Changes to a minibinder against a Lolliginicoccus SRPBCC family protein

Target, an SRPBCC family protein from Lolliginicoccus (possibly one domain of it): MDITRHINAPVGRVWRIITDLDNAADVLDGITRIERLSGDGYEVGTRWRETRKMLGREASEEMWVTEVEAPHRTVVAAGHGSVSYETEFQLADSDGGTAVTMRFSARMPERRGLRKLADKAMVRLGTSLTRKAMEKDLYCIAREAEKTT

Starting binder: SDDDDDDDEEENKRATAEVFSKIRIMIDIVEELADDDKAILSELAKLKKAADVIENLDTDDEDLLIRLFEKRLDVAVRLLNKVLAKQAAKENQ

Predicted starting complex, target first:
Amino acid sequence: MDITRHINAPVGRVWRIITDLDNAADVLDGITRIERLSGDGYEVGTRWRETRKMLGREASEEMWVTEVEAPHRTVVAAGHGSVSYETEFQLADSDGGTAVTMRFSARMPERRGLRKLADKAMVRLGTSLTRKAMEKDLYCIAREAEKTT
Amino acid sequence: SDDDDDDDEEENKRATAEVFSKIRIMIDIVEELADDDKAILSELAKLKKAADVIENLDTDDEDLLIRLFEKRLDVAVRLLNKVLAKQAAKENQ
Repeated sequence: MDITRHINAPVGRVWRIITDLDNAADVLDGITRIERLSGDGYEVGTRWRETRKMLGREASEEMWVTEVEAPHRTVVAAGHGSVSYETEFQLADSDGGTAVTMRFSARMPERRGLRKLADKAMVRLGTSLTRKAMEKDLYCIAREAEKTT
Repeated sequence: SDDDDDDDEEENKRATAEVFSKIRIMIDIVEELADDDKAILSELAKLKKAADVIENLDTDDEDLLIRLFEKRLDVAVRLLNKVLAKQAAKENQ
């Protein structure tokens, strides 16, 4: 699953906004709290707990950075139960602005029968909620990046 | 082919509970975000009744359970995506 948004700002500005965990709760309307668990910047192994208020519910996920290719690409991982999740940010220069693509994927263990259906139900719920969160996040990032100084 | 069905039966009960839990979460979100959309609320009521019937089934027929849950999961996800799209439109005004 992926979504793309054009942001009318340079790649470097968009990158700084996306990778600034300390200000994420101020920029991203969906995030209520960021708790750093390791690291003090944004590099491979940086780990945090992210709390979101989504649809009347608060939920927390532990996240960590698995790849950084500044200022164009980063991958963030999360896990819950037997399912692992990845979100990739890809930033490309686009006619004086930035095309940001977010890709979300889930990896399930191989199972069969009702156990496979349970994993599928969890992934489908998570994918629907993540799509909404990603769309809102890109809107907030664009709003911040396109601010007039 | 499966000789140790007692362990699988307990895991199937747990898996069934997990599927139902996820469908229930989707129902709760749809109910909260549907507002007064009569079409969504009508479909939600049907889904809630069907989920209740499945929850109270006393059957060991795994293939039947999978078919019933898969249909209800498909409906639940469709309704969830409808209300999430509506909510996103409101928040981005």

All structures and binding outcomes here were computer predictions, reflecting a model's view of the interface rather than any measurement.

1. Applied to the starting binder, p.Glu32Gln + p.Glu62Asp + p.Ala88Thr was expected to help, and the variant became the current lead. Binder Glu32 had only grazed target Leu55, whereas Gln32 hydrogen-bonded to its backbone. Thr88 added a hydroxyl where alanine had made no lasting contact, and hydrogen-bonded to target Lys132 and Glu135. These gains may have outweighed the loss at binder position 62, where the shorter aspartate gave up a backbone hydrogen bond and most of its packing with target Leu114.

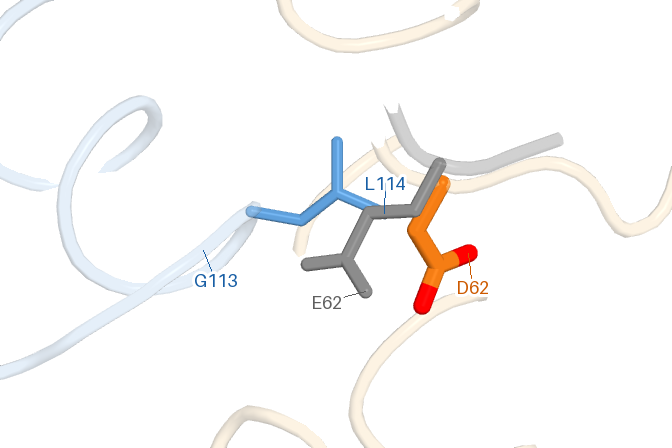
The binder change p.Glu62Asp beside target Gly113 and Leu114, with the old side chain in gray, the new one in orange and target residues in blue. Dashes in these pictures mark polar contacts in a single prediction; some don't hold up in repeat predictions, and the text doesn't count them.

2. The pair p.Ala15Ser + p.Glu70Asp was expected to hurt badly and was dropped. In the current lead, binder Ala15 lay against target Leu114 and Arg115, and binder Glu70 against target Leu117. The variant could not be placed reliably on the target, so its contacts were unknown. Serine is more polar than alanine, aspartate has less reach than glutamate, and both favor helices less, so either could have contributed.

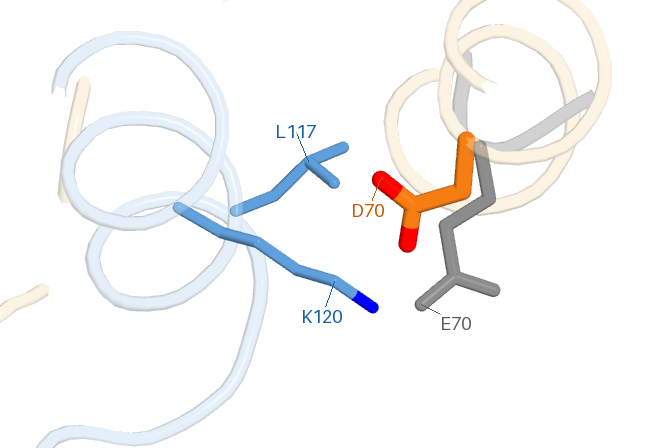
The change p.Glu70Asp near target Leu117 and Lys120, with the variant superimposed on the earlier design's pose.

3. With p.Glu9Asp + p.Lys22Tyr, predicted binding hardly moved, and the current lead stayed. Binder position 9 had no stable partner with either acid. Tyr22 kept the lysine's packing against target Ala121 and Met122 but not Leu125, while binder Leu65 lost its contact with target Leu114. An aromatic ring could apparently do much of the work of the lysine's hydrocarbon stem.

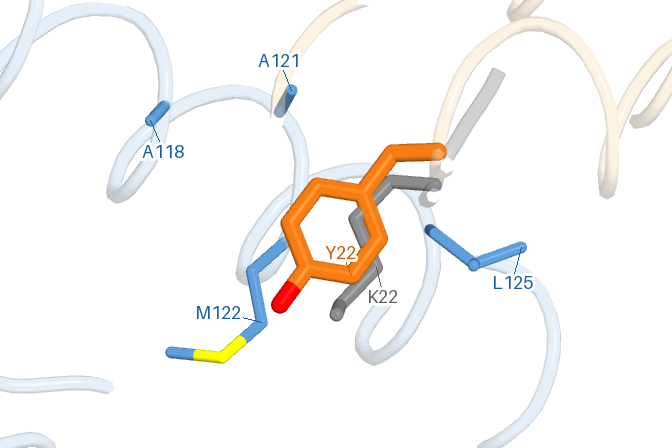
The change p.Lys22Tyr with target Ala118, Ala121, Met122 and Leu125.

4. The combination p.Ile25Lys + p.Ile29Trp was expected to make little difference and was not kept. On the binder's first helix, Lys25 rested against target Leu125 as isoleucine had. Trp29 extended its position's reach from target Leu55 to Met54, Arg57 and Leu129 as well, and binder Gln87 also met Leu55. The contacts did not explain why this broader packing brought no gain.

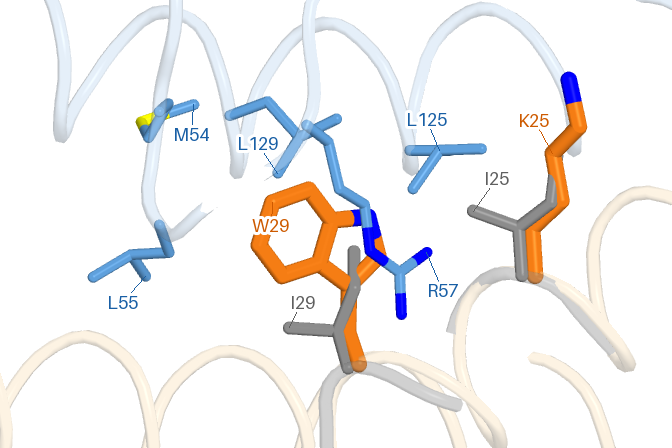
The changes p.Ile29Trp + p.Ile25Lys among target Met54, Leu55, Arg57, Leu125 and Leu129.

5. For p.Ser1Ala + p.Glu18Gln, the prediction was essentially unchanged, and neither change went forward. The binder's first residue sat in a loop and engaged the target neither before nor after. Binder Gln18 settled against target Ala118, which the glutamate had only brushed, but closer contact with so small a side chain seemed to count for little.

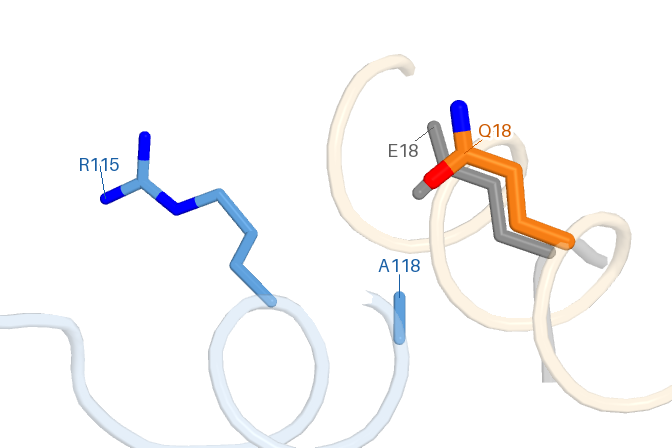
The change p.Glu18Gln next to target Arg115 and Ala118.

6. Together, p.Ile25Tyr + p.Phe69Leu were expected to help, and both entered the current lead. Binder Tyr25 preserved the contact with target Leu125 and also reached target Arg57. On the binder's third helix, Leu69 lay against target Leu117 just as phenylalanine had. A tyrosine ring suits both a leucine and the flat end of an arginine, which offered a plausible explanation, although the two changes were not tested separately.

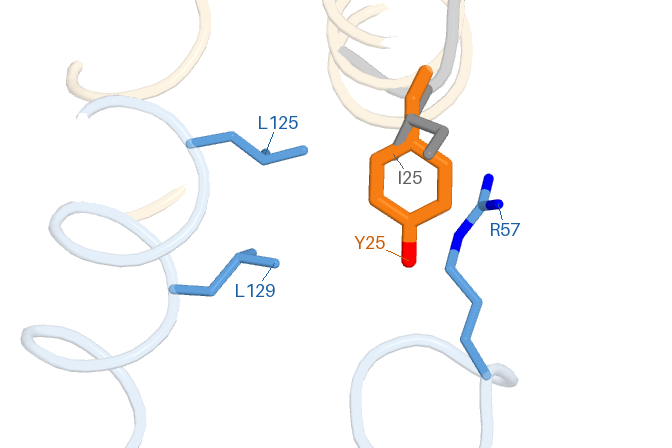
The change p.Ile25Tyr with target Arg57, Leu125 and Leu129.

7. The changes p.Asp74Lys + p.Asn92Leu were expected to hurt severely and were discarded. Binder Asp74 had formed a salt bridge with target Arg124, which the like-charged lysine scarcely touched. Leu92 lost the asparagine's faint contact with target Tyr139. Elsewhere, binder Gln32 lost its hydrogen bond to target Leu55, and binder Asp62 and Leu65 came off target Leu114, although binder Asp28 gained a salt bridge to target Arg57. The charge reversal seemed the likelier cause of the damage.

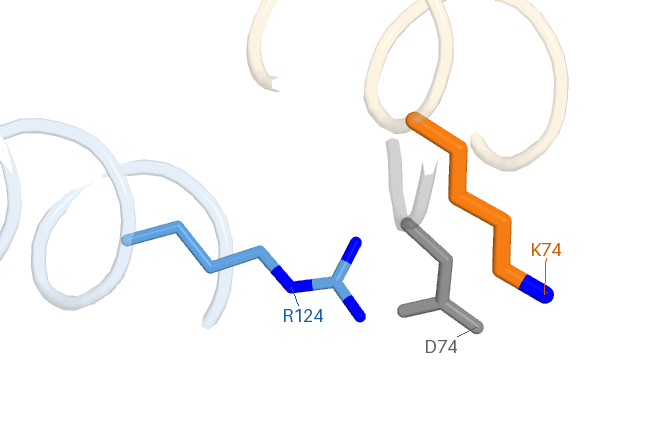
The change p.Asp74Lys beside target Arg124.

8. Introducing p.Val77Thr + p.Gln87Leu was expected neither to help nor to hurt, so the current lead stood. Binder Thr77, similar in shape to valine, stayed against target Arg124, and binder Leu87 stayed against target Lys132. New contacts joined binder Met26, Gln32 and Leu73 to target Arg124, Arg57 and Lys120, respectively, without net benefit. Both changed sites appeared to tolerate a shift in polarity with their packing preserved.

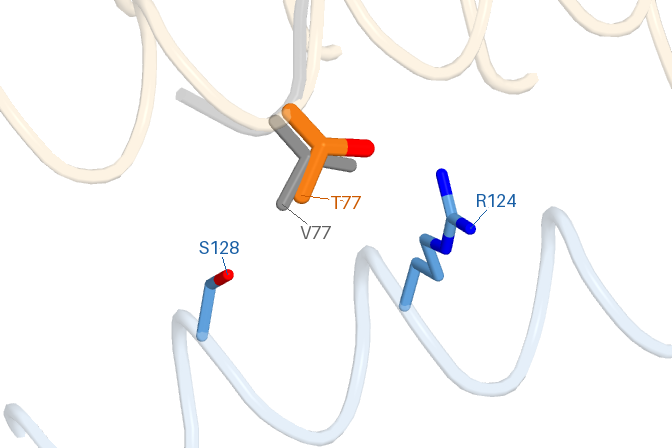
The change p.Val77Thr near target Arg124 and Ser128.

9. The variant carrying p.Val19Ile + p.Tyr25Asp was predicted to bind about as well as the current lead and was set aside. Binder Ile19 covered target Leu117 and Ala118, as valine had. Asp25 only skimmed target Arg57 and Leu125, forming no salt bridge, and binder Leu69 slipped off target Leu117. Either the tyrosine's packing was dispensable or the larger residue at position 19 made up for its loss.

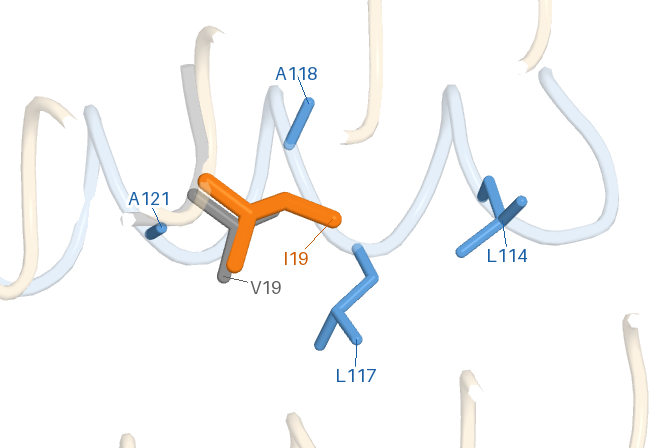
The change p.Val19Ile with target Leu114, Leu117, Ala118 and Ala121.

10. Making p.Leu65Ser + p.Asn81Gln was expected to hurt a great deal, and both were left behind. The small, polar Ser65 abandoned the leucine's contact with target Leu114, which binder Asp62 also lost. Binder Gln81 retained an amide but, with an extra methylene, no longer hydrogen-bonded to target Ser128. A new salt bridge from binder Asp28 to target Arg57 did not compensate. Lost hydrophobic cover, lost hydrogen-bond geometry or both could have been responsible.

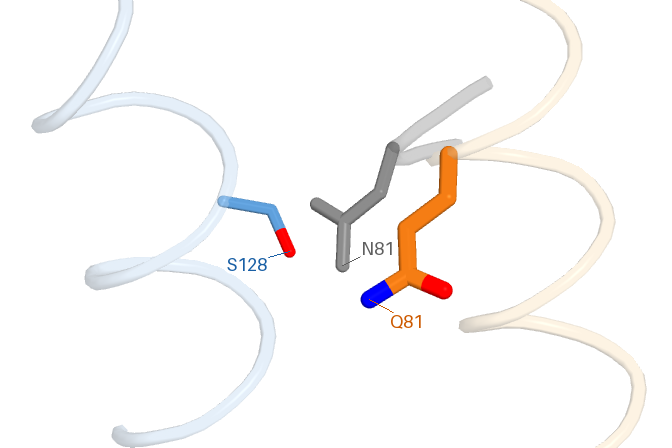
The change p.Asn81Gln beside target Ser128.

11. The triple change p.Glu18Lys + p.Glu70Gln + p.Leu73Phe was expected to hurt markedly and was not adopted. Binder Gln70 still leaned on target Leu117 but, being neutral, lost the salt bridge to target Lys120. The bulkier Phe73 touched target Arg124 as well as Ala121, while Lys18 remained at the fringe of target Ala118. Binder Leu80 left target Ser128, though binder Lys22 and Gln32 gained contacts with target Leu125 and Arg57, respectively. Removing two acids opposite a basic target helix may have been costly, but crowding by the ring could not be excluded.

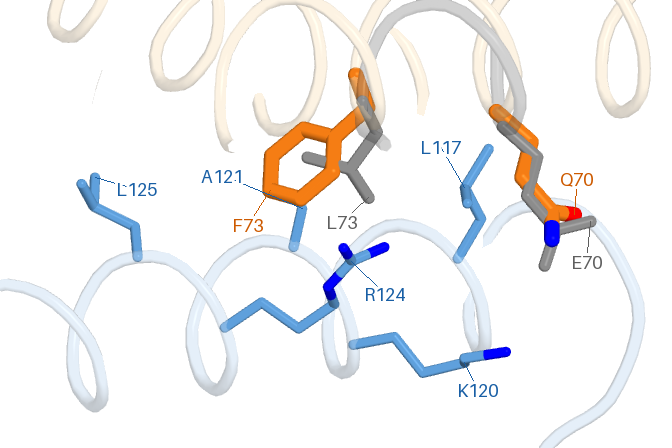
The changes p.Leu73Phe + p.Glu70Gln along target Leu117, Lys120, Ala121, Arg124 and Leu125.

12. As a set, p.Glu11Tyr + p.Glu70Lys + p.Asn81Val was expected to hurt heavily, leaving the current lead in place. Binder Glu11 and Glu70 had formed salt bridges with target Arg115 and Lys120, respectively, and binder Asn81 had hydrogen-bonded to target Ser128. No trustworthy arrangement emerged for the new complex. None of the replacement side chains could supply the same polar interaction, and Lys70 might also have been repelled, but their separate effects were unresolved.

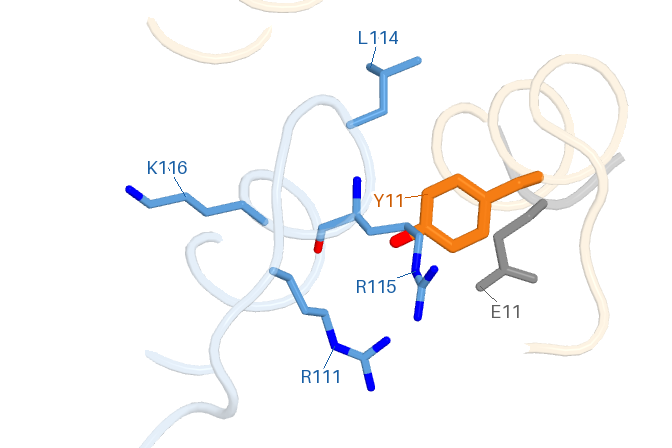
The change p.Glu11Tyr near target Arg111, Leu114, Arg115 and Lys116, with the variant overlaid on the earlier design's pose.

13. Combining p.Ala15Ser + p.Asn81Arg was expected to hurt, and neither was retained. Binder Ser15 held on to target Leu114 but lost Arg115. Binder Arg81 still hydrogen-bonded to target Ser128, yet brought its positive charge close to target Arg124. Binder Asp62 also left target Leu114, while binder Lys22 picked up target Leu125 and binder Leu73 picked up target Lys120. Charge repulsion and poorer packing at position 15 were both reasonable suspects.

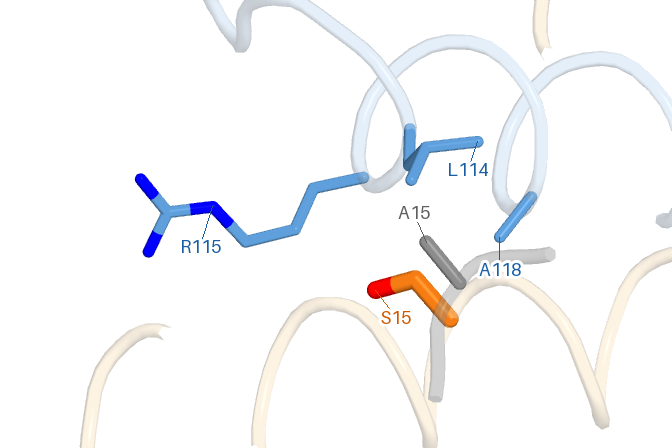
The change p.Ala15Ser with target Leu114, Arg115 and Ala118.

14. The pair p.Val19Ile + p.Gln87Asp was expected to help and was carried into the current lead. Binder Asp87 kept the glutamine's packing against target Lys132 and added a salt bridge to it, while Ile19 met the same target Leu117 and Ala118 as valine. Binder Gln32 gained packing against target Leu55, although binder Asp62 and Leu69 drew away from target Leu114 and Leu117, respectively. The new charge pair was the most evident explanation, but isoleucine was never tried alone and may have contributed.

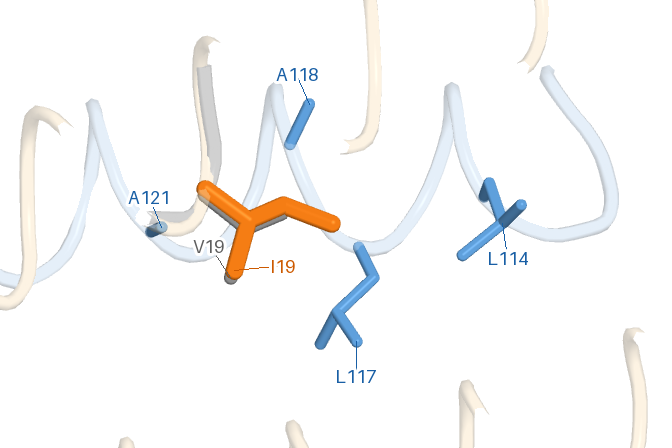
The change p.Val19Ile among target Leu114, Leu117, Ala118 and Ala121.

15. Substituting p.Ile29Leu + p.Leu80Glu was expected to hurt sharply, and the variant was dropped. Binder Leu29 sat more firmly against target Leu55 and Arg57 than isoleucine had, while binder Gln32 lost its packing with Leu55. Binder Glu80 replaced the leucine's nonpolar contact with target Ser128 with a hydrogen bond. That bond may not have repaid the cost of stripping water from a carboxylate, though the change at position 29 could also have mattered.

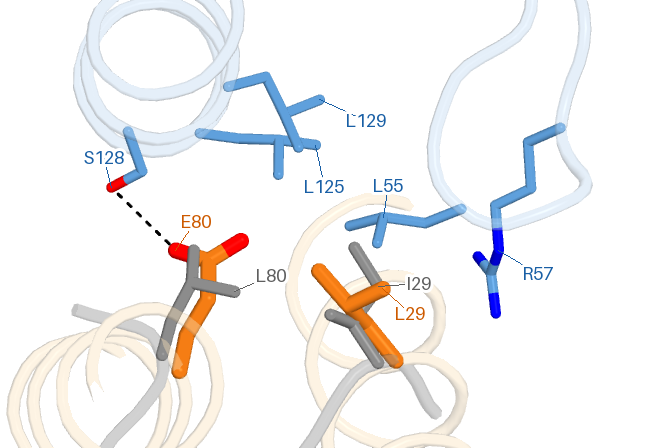
The changes p.Ile29Leu + p.Leu80Glu with target Leu55, Arg57, Leu125, Ser128 and Leu129.

16. Jointly, p.Tyr25Pro + p.Ile29Val were expected to hurt, so the current lead was kept. Binder Pro25 lost target Leu125 and made only glancing contact with Arg57. Val29 nestled against target Leu55, but binder Gln32 stopped packing there. Because aspartate at position 25 had shed similar contacts without a net penalty, albeit alongside a different change, proline's disruption of the helical backbone seemed a better explanation than lost packing alone.

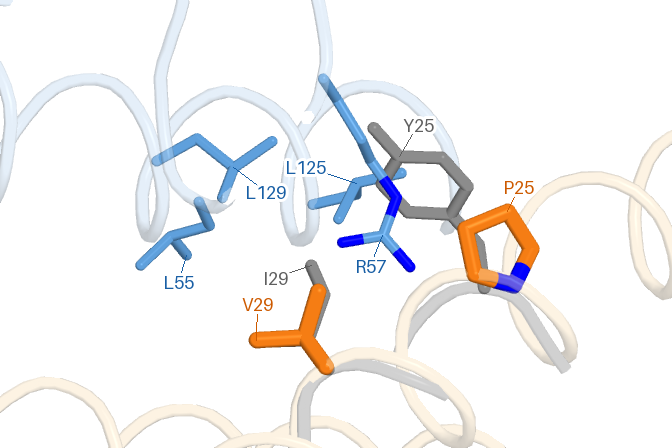
The changes p.Tyr25Pro + p.Ile29Val near target Leu55, Arg57, Leu125 and Leu129.

17. From p.Leu33Ile + p.Leu65Val + p.Ile66Thr, no appreciable effect was expected, and the changes were not taken up. Binder Ile33 maintained the contact with target Leu55. Val65 hardly reached target Leu114, and Thr66 kept target Gly113 but lost Leu114. Binder Asp62 returned to that leucine, and binder Glu11 packed against target Arg115 as binder Glu18 lost its salt bridge there. These small gains and losses may have cancelled.

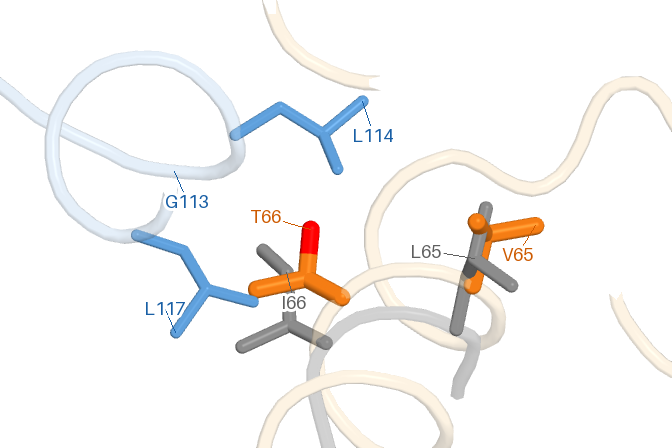
The changes p.Ile66Thr + p.Leu65Val beside target Gly113, Leu114 and Leu117.

The best design overall came from trial 14 and was predicted to bind far better than the start, with a confidently modelled interface. It carried p.Val19Ile + p.Ile25Tyr + p.Glu32Gln + p.Glu62Asp + p.Phe69Leu + p.Gln87Asp + p.Ala88Thr.

Final binder: SDDDDDDDEEENKRATAEIFSKIRYMIDIVEQLADDDKAILSELAKLKKAADVIENLDTDDDDLLIRLLEKRLDVAVRLLNKVLAKDTAKENQ

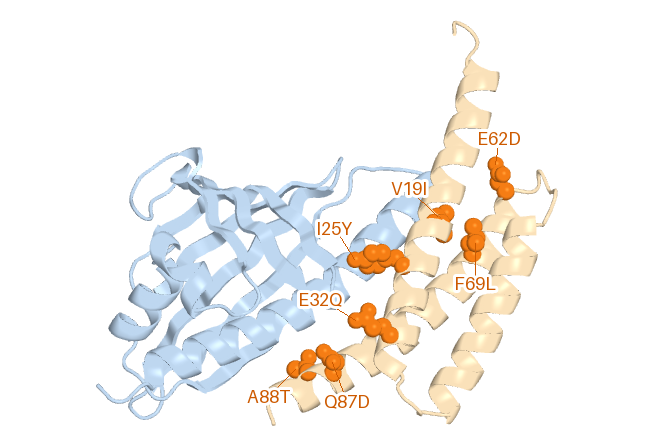
The whole final complex, with the target in pale blue, the binder in pale orange and side chains that differ from the start as orange spheres.

The predictions favored a binder whose first and third helices covered the target's nonpolar helical face and set acids against its basic residues. Binder Glu11 and Glu18 paired with target Arg115, Glu70 with target Lys120, Asp74 with target Arg124, and Asp87 and Glu91 with target Lys132. A small Ala15 and aliphatic side chains at binder positions 19, 65, 66 and 73 covered the target from Leu114 to Ala121. Farther along, binder Tyr25 and Met26 met target Leu125, and binder Leu80 and Leu84 met target Ser128. Hydrogen bonds came from binder Gln32 to the target Leu55 backbone, the short amide of Asn81 to target Ser128, and Thr88 to target Lys132.

Binder positions 22, 25 and 77 appeared to allow some variety. The predictions disfavored variants that shortened or removed the acid at binder position 70, reversed the charge at 74, replaced Asn81, put serine at 15 or 65, charged position 80 or placed proline at 25. Each of those changes came with others, so the case for avoiding them was strongest where the pattern recurred, at binder positions 15, 70 and 81.